The target is the TipAS antibiotic-recognition domain-containing protein from Eubacteriales.

Target sequence: MKGIVEQTELLTKHLTADLSRDTASPEVQEAVSNLIAFCEENNKGIDMGENYWPFTAESYQSNPIYIEVNDRKYGVGASKFIGNAIKEYIDRR

Starting antibody Fv, numbered sequentially along each chain: VH: EVQLLESGGGLVQPGGSLRLSCAASGFTFSDYSMAWVRQAPGKGLEWVSRIGSIFGTTHYADSVKGRFTISRDNSKNTLYLQMNSLRAEDTAVYYCAGASYGSRSLSKRLPTDILAHWGQGTLVTVSS VL: DIQMTQSPSSLSASVGDRVTITCRASQSISKYLAWYQQKPGKAPKLLIYKASTLQTGVPSRFSGSGSGTEFSLTISGLQPDDFATYYCQQDYPEPLTFGQGTKVEIK

In silico complex, binder last:
Amino acid sequence: MKGIVEQTELLTKHLTADLSRDTASPEVQEAVSNLIAFCEENNKGIDMGENYWPFTAESYQSNPIYIEVNDRKYGVGASKFIGNAIKEYIDRR
Amino acid sequence: EVQLLESGGGLVQPGGSLRLSCAASGFTFSDYSMAWVRQAPGKGLEWVSRIGSIFGTTHYADSVKGRFTISRDNSKNTLYLQMNSLRAEDTAVYYCAGASYGSRSLSKRLPTDILAHWGQGTLVTVSS
Amino acid sequence: DIQMTQSPSSLSASVGDRVTITCRASQSISKYLAWYQQKPGKAPKLLIYKASTLQTGVPSRFSGSGSGTEFSLTISGLQPDDFATYYCQQDYPEPLTFGQGTKVEIK
Repeated sequence: MKGIVEQTELLTKHLTADLSRDTASPEVQEAVSNLIAFCEENNKGIDMGENYWPFTAESYQSNPIYIEVNDRKYGVGASKFIGNAIKEYIDRR
Repeated sequence: EVQLLESGGGLVQPGGSLRLSCAASGFTFSDYSMAWVRQAPGKGLEWVSRIGSIFGTTHYADSVKGRFTISRDNSKNTLYLQMNSLRAEDTAVYYCAGASYGSRSLSKRLPTDILAHWGQGTLVTVSS
Repeated sequence: DIQMTQSPSSLSASVGDRVTITCRASQSISKYLAWYQQKPGKAPKLLIYKASTLQTGVPSRFSGSGSGTEFSLTISGLQPDDFATYYCQQDYPEPLTFGQGTKVEIK
């Protein structure tokens, strides 16, 4: 539990290391890929459903709680950056 | 059987406009990222544009930015390329291509688009 | 942008020969490289993806290898049907880019 939360935060911190980057760039997309792979591997084989990541991306972009929490944690604009980066990742698949 | 069929090519003057269509069948069109790839006569393949499956994010080659617009209508299983301000160097066969099929789990999908399905192409000639 | 450079630009070979085409990426693309075959007047056909995985229906005489920046396509026992132009392609970072092509001609 704590190890999973700590690693998720580390991967998110890496993803948000430079908010000026293009969200479609290889560096950002590799960071998104690592975060998604970690989350899916640590869901113990539970199928998260086809709508989980699209909904999560929308939440990062538009849910006020996501924006407040993640912007405080990772920098102003971080939540929308994460959401857009996930959207770019989804659309490449 | 997967099929992609381009249409709308033809002869057009420089500065003119043309709209290409690509009719898709034999697969779930809405699950696929779609692309346009062109090939000038006697030349190699050049990627033109792509559009994502879920959010419709669009990307363009620098040579066509601001002039070409990719779009899709999932209800009609159709991909489009609106080409404006055409130039002689846009003369090519234009191929519609579909990326690999995705899965519900993103970690099980290919991490990059591969162009698994291709149409036969439609010729666009830009000439005075 | 990632530049993809193929070698050679063309080659002549006989039926039964082993031929190797190389593709170099200007920066690492891991193993996310595809190979396509194109015959005159026809659409390209996917042969190999992820550097070494054969697409369904592709004869086993085709093989791919490499990772990072150096990749190759090998045809073992060239057949008359194999005379075509071959393209490598990456899409690990956008934009998607192709090599310039390698034409394989009959001797």

All structures and binding outcomes here are computed predictions, not laboratory measurements.

Round 1. Heavy Thr57 rests against target Glu88 and hydrogen-bonds to Asp91, while heavy Pro111 grazes target Arg93. What do heavy T57Y and P111W do together?

Prediction: Binding is predicted to stay about the same, so the starting design remains the parent, the design on which new mutations are made. Tyr57 keeps the backbone hydrogen bond to target Asp91 but loses the side-chain one, and Trp111 reaches target Pro26, Gln29 and Arg92. Gains and losses may cancel.

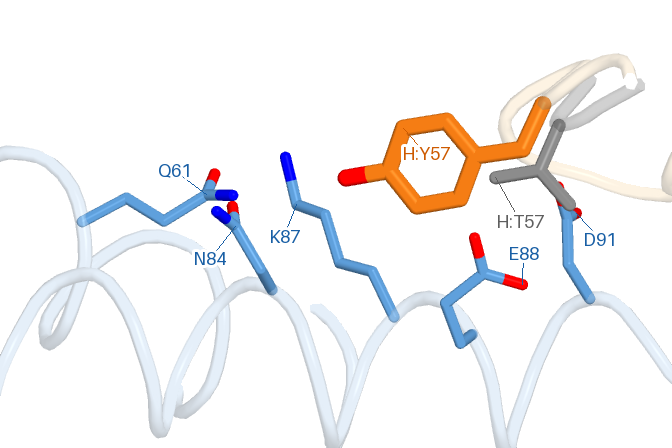
Heavy T57Y near target Lys87, Glu88 and Asp91, with the old side chain gray, the new one orange and target residues blue. Each close-up shows one of several predicted models, with close polar atoms joined by dashes; a bond that most other predictions lack is treated as absent in the text.

Round 2. Heavy Phe55 lies against target Pro54, Glu58, Lys87, Ile90 and Asp91, and light Glu94 brushes target Arg92. What follows from heavy F55N with light E94Q?

Prediction: The pair is predicted to weaken binding and is dropped. The complex cannot be modelled reliably. Small, polar asparagine probably cannot cover the surface the ring did, though neither mutation is tested alone.

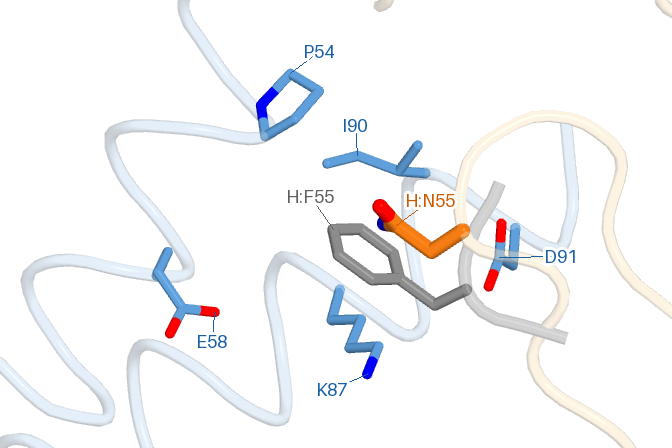
Heavy F55N with target Pro54, Glu58, Lys87, Ile90 and Asp91.

Round 3. Heavy Leu106 contacts target Ile36, Trp53, Tyr89, Ile90 and Arg93, sharing Ile90 with heavy Phe55. How do heavy F55S and L106Q fare?

Prediction: They are predicted to impair binding, and the parent stays. No dependable structure emerges, but two polar replacements plausibly sacrifice hydrophobic packing around target Ile90.

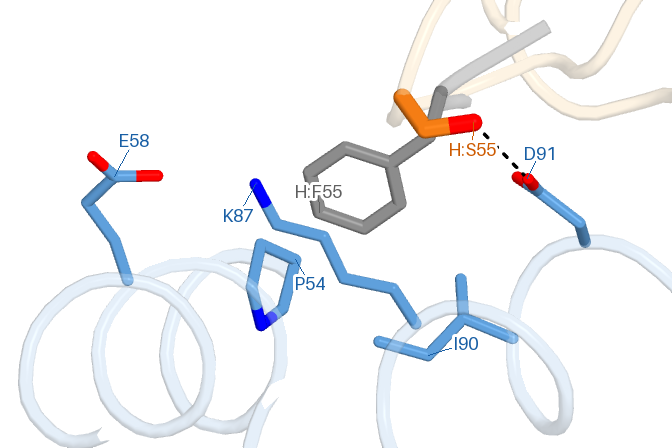
Heavy F55S with target Pro54, Lys87 and Ile90.

Round 4. Heavy Leu110 makes only glancing contact with target Arg93. What is the effect of heavy L110E?

Prediction: This mutation is predicted to improve binding and is carried forward. Glu110 only skirts target Arg92 and Arg93. Elsewhere, light Glu94 gains a salt bridge to target Arg92, and heavy Ser105 loses its hydrogen bond to target Glu40. A negative charge may suit the nearby arginines even without pairing directly.

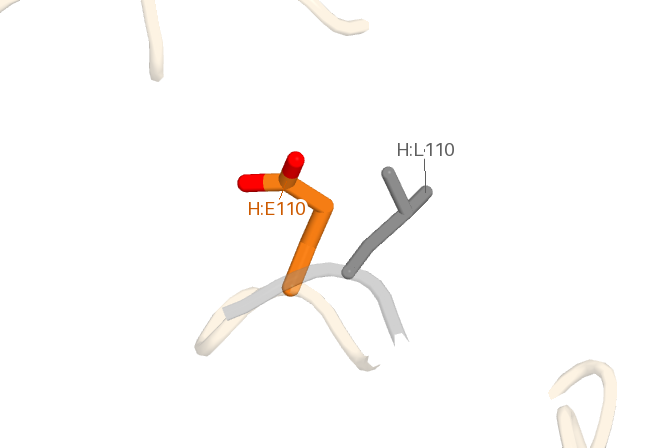
Heavy L110E, with no target residue near enough to draw.

Round 5. Heavy Ile54 leans on target Ile90, and the backbones of heavy Ile54 and Gly56 hydrogen-bond to target Asp91. What happens with heavy I54T and G56P?

Prediction: Little change in binding is predicted, and the parent is kept. Proline has no amide hydrogen to donate, and heavy positions 55 and 56 both lose their backbone bonds to target Asp91. Thr54 adds a side-chain bond to that aspartate, which may compensate.

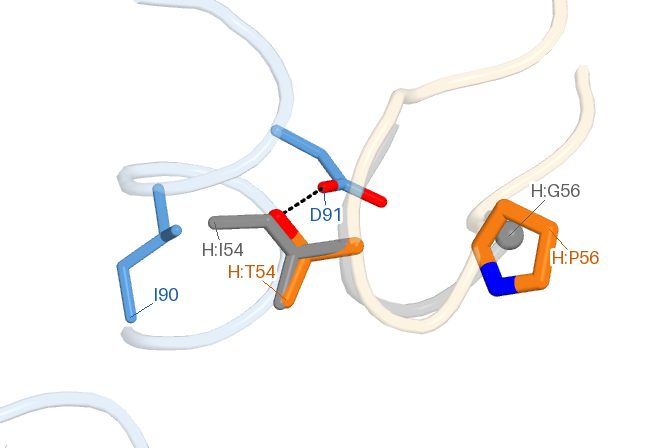
Heavy I54T and G56P beside target Ile90 and Asp91.

Round 6. Heavy Ile54 touches target Ile90, and heavy Leu106 now sits against target Trp53, Tyr89 and Ile90. How does binding respond to heavy I54A and L106M?

Prediction: It is predicted to hold steady, and neither mutation is kept. Ala54 loses target Ile90 but retains its backbone bond to target Asp91. Met106 preserves leucine's contacts and adds target Arg93, suggesting that a flexible hydrophobic chain can fill the same site.

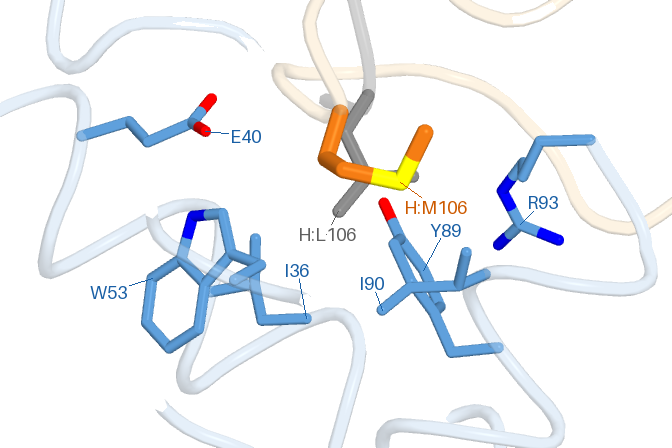
Heavy L106M among target Ile36, Trp53, Tyr89, Ile90 and Arg93.

Round 7. Light Tyr92 has faint contacts with target Pro26, Gln29 and Arg92. What does light Y92Q do?

Prediction: The mutation leaves predicted binding much as it was, so the parent stands. Gln92 grazes only target Arg92, and the ring seems to contribute little here. New heavy-chain contacts with target Ala37, Glu40 and Asp47 bring no evident benefit.

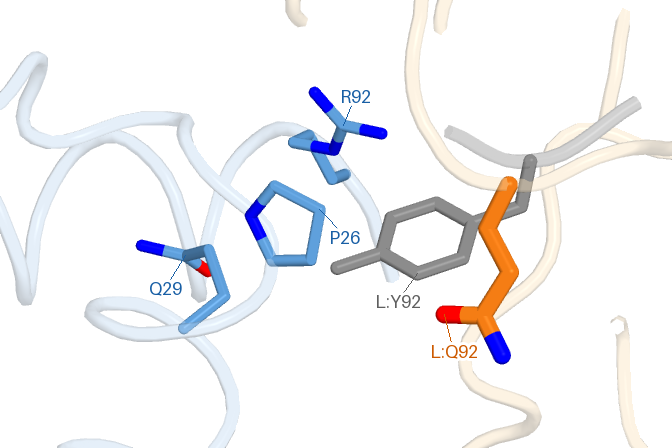
Light Y92Q near target Pro26, Gln29 and Arg92.

Round 8. Heavy Arg50 hydrogen-bonds to the backbone of target Asp91, close to the like charge of target Arg92. Heavy Ser107 hydrogen-bonds to target Glu40. What comes of heavy R50S with S107Y?

Prediction: Binding is predicted to weaken sharply, and both are discarded. The antibody's placement is too uncertain to read contacts from. Both hydrogen bonds may be lost, and tyrosine may be too bulky for the serine's place.

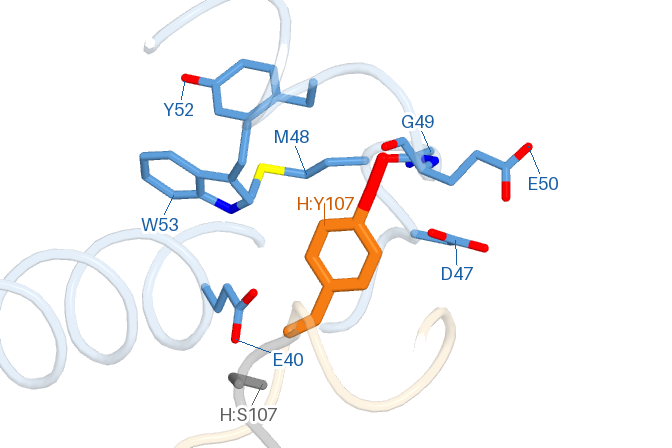
Heavy S107Y with target Glu40, Asp47, Tyr52 and Trp53.

Round 9. The hydroxyl of heavy Thr57 bonds to target Asp91, while heavy Leu106 meets target Trp53, Tyr89 and Ile90. What about heavy T57V and L106I?

Prediction: Together they are predicted to impair binding, so the parent stays. There is no trustworthy model of the contacts. Valine lacks the hydroxyl, although round 1 tolerated losing that bond. Isoleucine branches nearer the backbone than leucine or methionine and may fit less well.

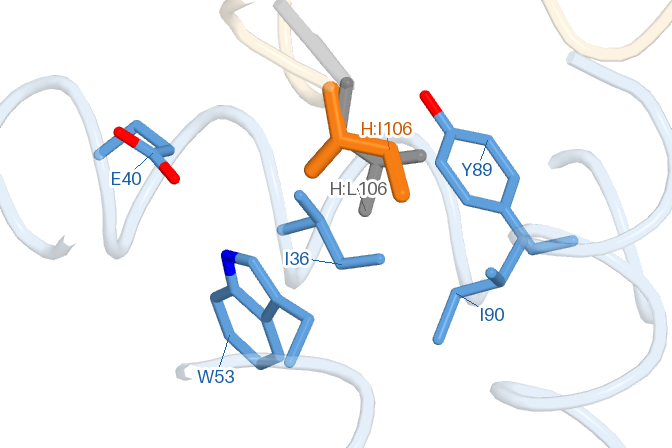
Heavy L106I with target Ile36, Trp53, Tyr89 and Ile90.

Round 10. Heavy Arg50 bonds to the backbone of target Asp91, and heavy Asp113 has no consistent target contact. How do heavy R50Y and D113L affect the design?

Prediction: They are predicted to weaken binding and are set aside. Tyr50 loses the hydrogen bond, and both new residues merely brush target Arg92, although light Asp91 gains a salt bridge to it. The lost bond, or the removal of an acid near that arginine, could be responsible.

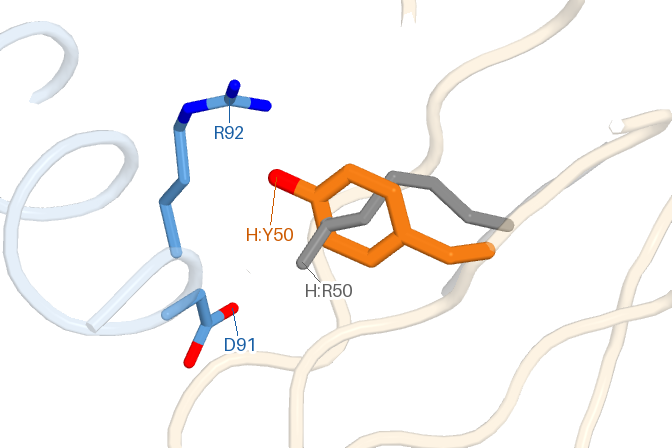
Heavy R50Y beside target Asp91 and Arg92.

Round 11. Heavy Phe55 covers the patch around target Pro54 and Ile90, and heavy Leu106 the one around target Trp53 and Tyr89. What results from heavy F55S plus L106I?

Prediction: This combination is predicted to impair binding severely and is rejected. No reliable bound arrangement is found. Disturbing both hydrophobic contacts is a likely cause, consistent with rounds 2, 3 and 9, but their shares cannot be separated.

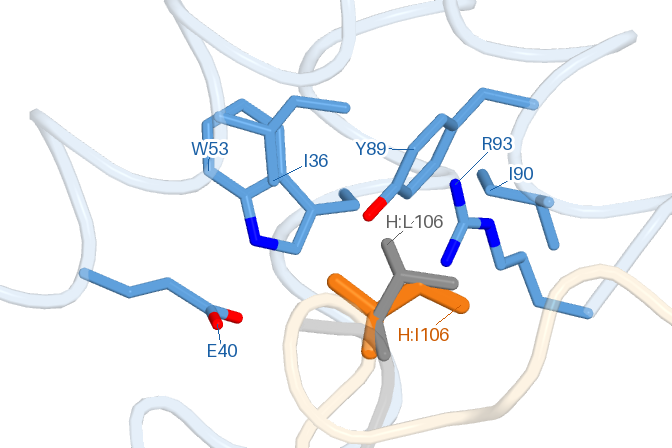
Heavy L106I with target Trp53, Tyr89, Ile90 and Arg93.

Round 12. Heavy Pro111 now rests on target Arg93, and light Glu94 forms a salt bridge with target Arg92. What do heavy P111K and light E94Y bring?

Prediction: They are predicted to strengthen binding greatly, and both enter the parent. Lys111 lies against target Arg92 despite their like charges, and Tyr94 contacts target Ala24 and Arg92. That arginine also gains a salt bridge from heavy Asp113 and a backbone hydrogen bond from light Asp91, and is no longer close to heavy Arg50. A better seat for target Arg92 probably explains the gain, which neither mutation can claim alone.

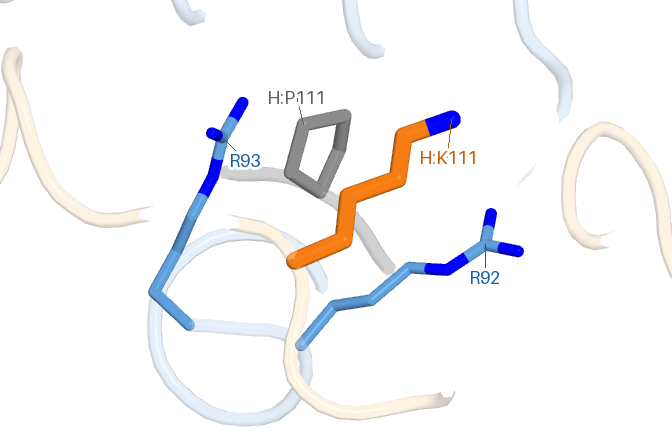
Heavy P111K beside target Arg92 and Arg93.

Round 13. Heavy Tyr101 has no lasting target contact, and heavy Ser105 hydrogen-bonds to target Glu40 in this parent. What is the outcome of heavy Y101R and S105R?

Prediction: Binding is predicted to improve, making this the new parent. Arg105 forms a salt bridge with target Glu40 and bonds to its backbone, while Arg101 only grazes target Arg93. Backbone bonds also appear from heavy Gly102 to target Arg93 and from heavy Leu106 to target Glu40. Charge pairing plausibly helps seat the loop, though the mutations are not tested separately.

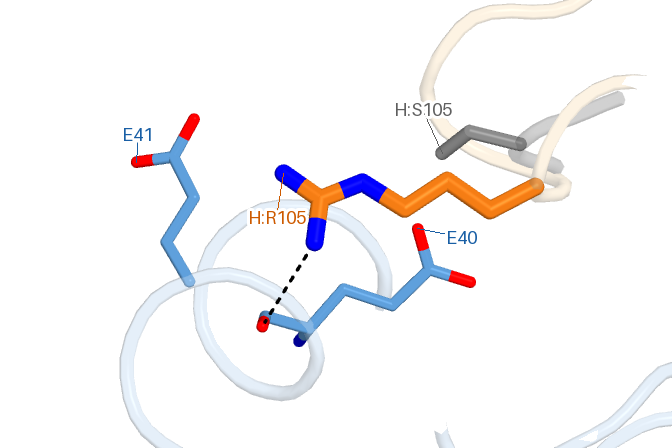
Heavy S105R beside target Glu40 and Glu41.

Round 14. Heavy Glu110 skirts target Arg92 and Arg93, and heavy Lys111 places its positive charge near target Arg92. Where do heavy E110I and K111P lead?

Prediction: The pair is predicted to weaken binding and is not adopted. Ile110 stays marginal and Pro111 rests on target Arg92, but both backbone bonds gained in round 13 vanish, and heavy Asp113 loses its packing against that arginine. The parent's residues may support the loop's shape in a way that outweighs any repulsion.

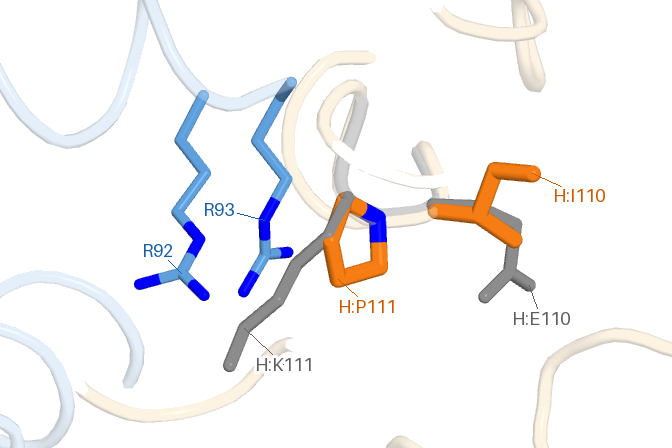
Heavy K111P and E110I near target Arg92 and Arg93.

Round 15. Heavy Gly52 is just within reach of target Asp91. How does heavy G52Y fare?

Prediction: It is predicted to impair binding greatly, and glycine stays. The new contacts cannot be assigned with confidence. A large ring probably crowds or distorts the loop that holds target Asp91.

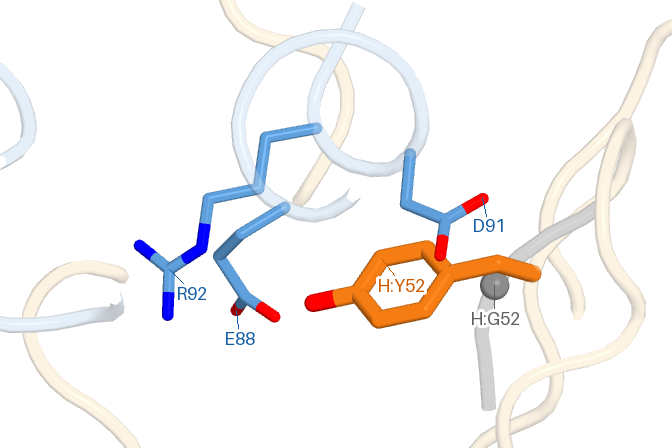
Heavy G52Y with target Glu88, Asp91 and Arg92.

Round 16. Heavy Asp113 has a salt bridge to target Arg92, and light Pro93 touches target Pro26. What happens with heavy D113W and light P93W?

Prediction: Binding is predicted to weaken, so the parent is retained. Light Trp93 spreads over target Asp22, Ala24, Ser25 and Pro26, while heavy Trp113 touches target Arg92 without pairing its charge. The backbone bonds from heavy Gly102 and Leu106 also disappear. The added surface apparently does not repay these losses.

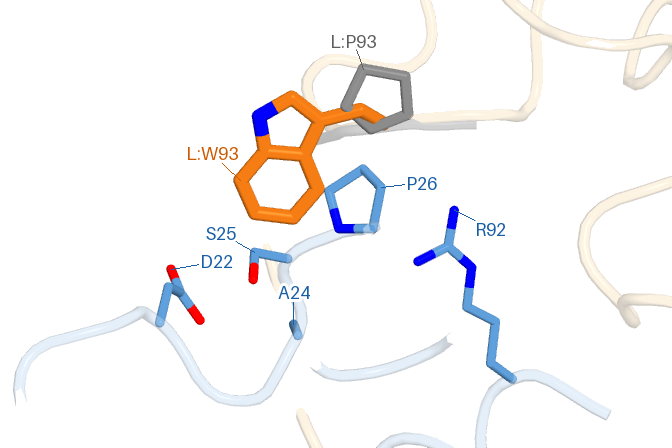
Light P93W with target Asp22, Ala24, Ser25 and Pro26.

Round 17. Light Pro93 still rests against target Pro26. What is the effect of light P93F alone?

Prediction: Predicted binding is essentially unchanged, and proline stays. Phe93 contacts target Ala24, Ser25 and Pro26, but target Arg92 loses packing from heavy Asp113 and a backbone bond from light Tyr92. These changes may offset each other.

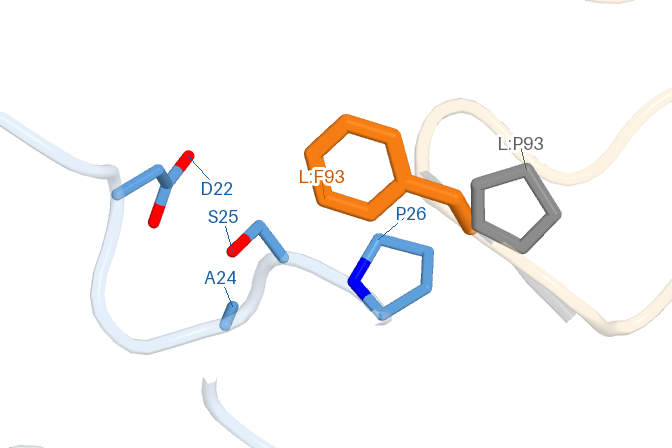
Light P93F with target Ala24, Ser25 and Pro26.

Round 18. Heavy Thr57 contacts target Glu88 and hydrogen-bonds to Asp91, while heavy Ser107 contacts target Ala37 and hydrogen-bonds to Glu40. What follows from heavy T57R and S107E?

Prediction: They are predicted to weaken binding markedly and are dropped. Arg57 gains a salt bridge to target Glu88 and a hydrogen bond to Asn84, but loses the side-chain bond to target Asp91. Glu107 puts a negative charge beside target Glu40, which loses contacts from heavy Arg105 and Leu106. Repulsion there may outweigh the new pairing.

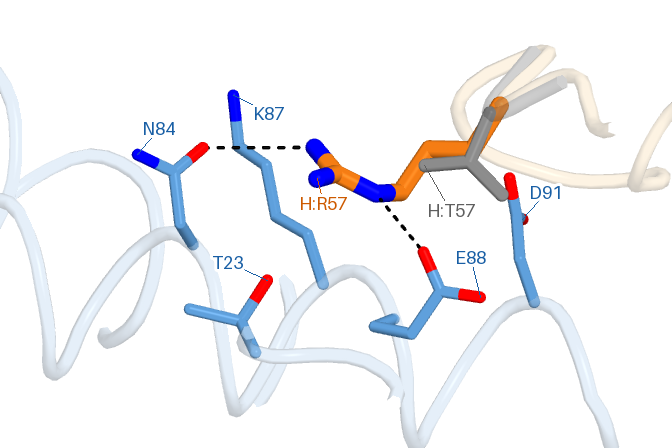
Heavy T57R with target Asn84, Lys87, Glu88 and Asp91.

The best design carries heavy Y101R, S105R, L110E and P111K with light E94Y. Together they are predicted to improve binding greatly over the start, and the interface is modelled with confidence.

Final sequence: VH: EVQLLESGGGLVQPGGSLRLSCAASGFTFSDYSMAWVRQAPGKGLEWVSRIGSIFGTTHYADSVKGRFTISRDNSKNTLYLQMNSLRAEDTAVYYCAGASRGSRRLSKREKTDILAHWGQGTLVTVSS VL: DIQMTQSPSSLSASVGDRVTITCRASQSISKYLAWYQQKPGKAPKLLIYKASTLQTGVPSRFSGSGSGTEFSLTISGLQPDDFATYYCQQDYPYPLTFGQGTKVEIK

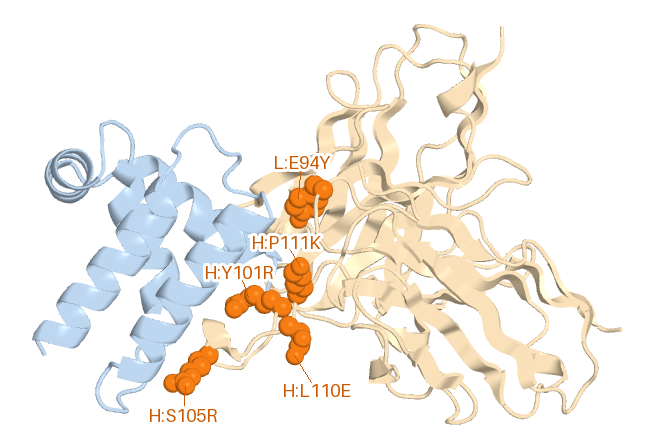
The final complex, with the target pale blue, the binder pale orange and side chains that differ from the start as orange spheres.

The predictions favor a binder that grips target Asp91, Arg92 and Arg93 while also holding target Glu40. Target Asp91 takes hydrogen bonds from heavy Arg50 and the backbone of heavy residues 54 to 57, with glycine preferred over tyrosine at heavy position 52. Target Arg92 is best served by an acid at heavy 113, packing from heavy Thr112 and light Tyr94, and backbone bonds from light Asp91 and Tyr92, with heavy Glu110 and Lys111 nearby. Target Glu40 suits an arginine at heavy 105 and a small hydrogen-bonding residue at heavy 107. Around target Ile90, the favored side chains are an aromatic ring at heavy 55 and leucine or methionine at heavy 106.

Although most of the evidence comes from paired mutations, the predictions argue against small polar residues at heavy 55, glutamine or isoleucine at heavy 106, bulk at heavy 52, bulk or negative charge at heavy 107, and the removal of heavy Arg50 or Asp113. Larger rings at light 93 add contact without a predicted gain in binding.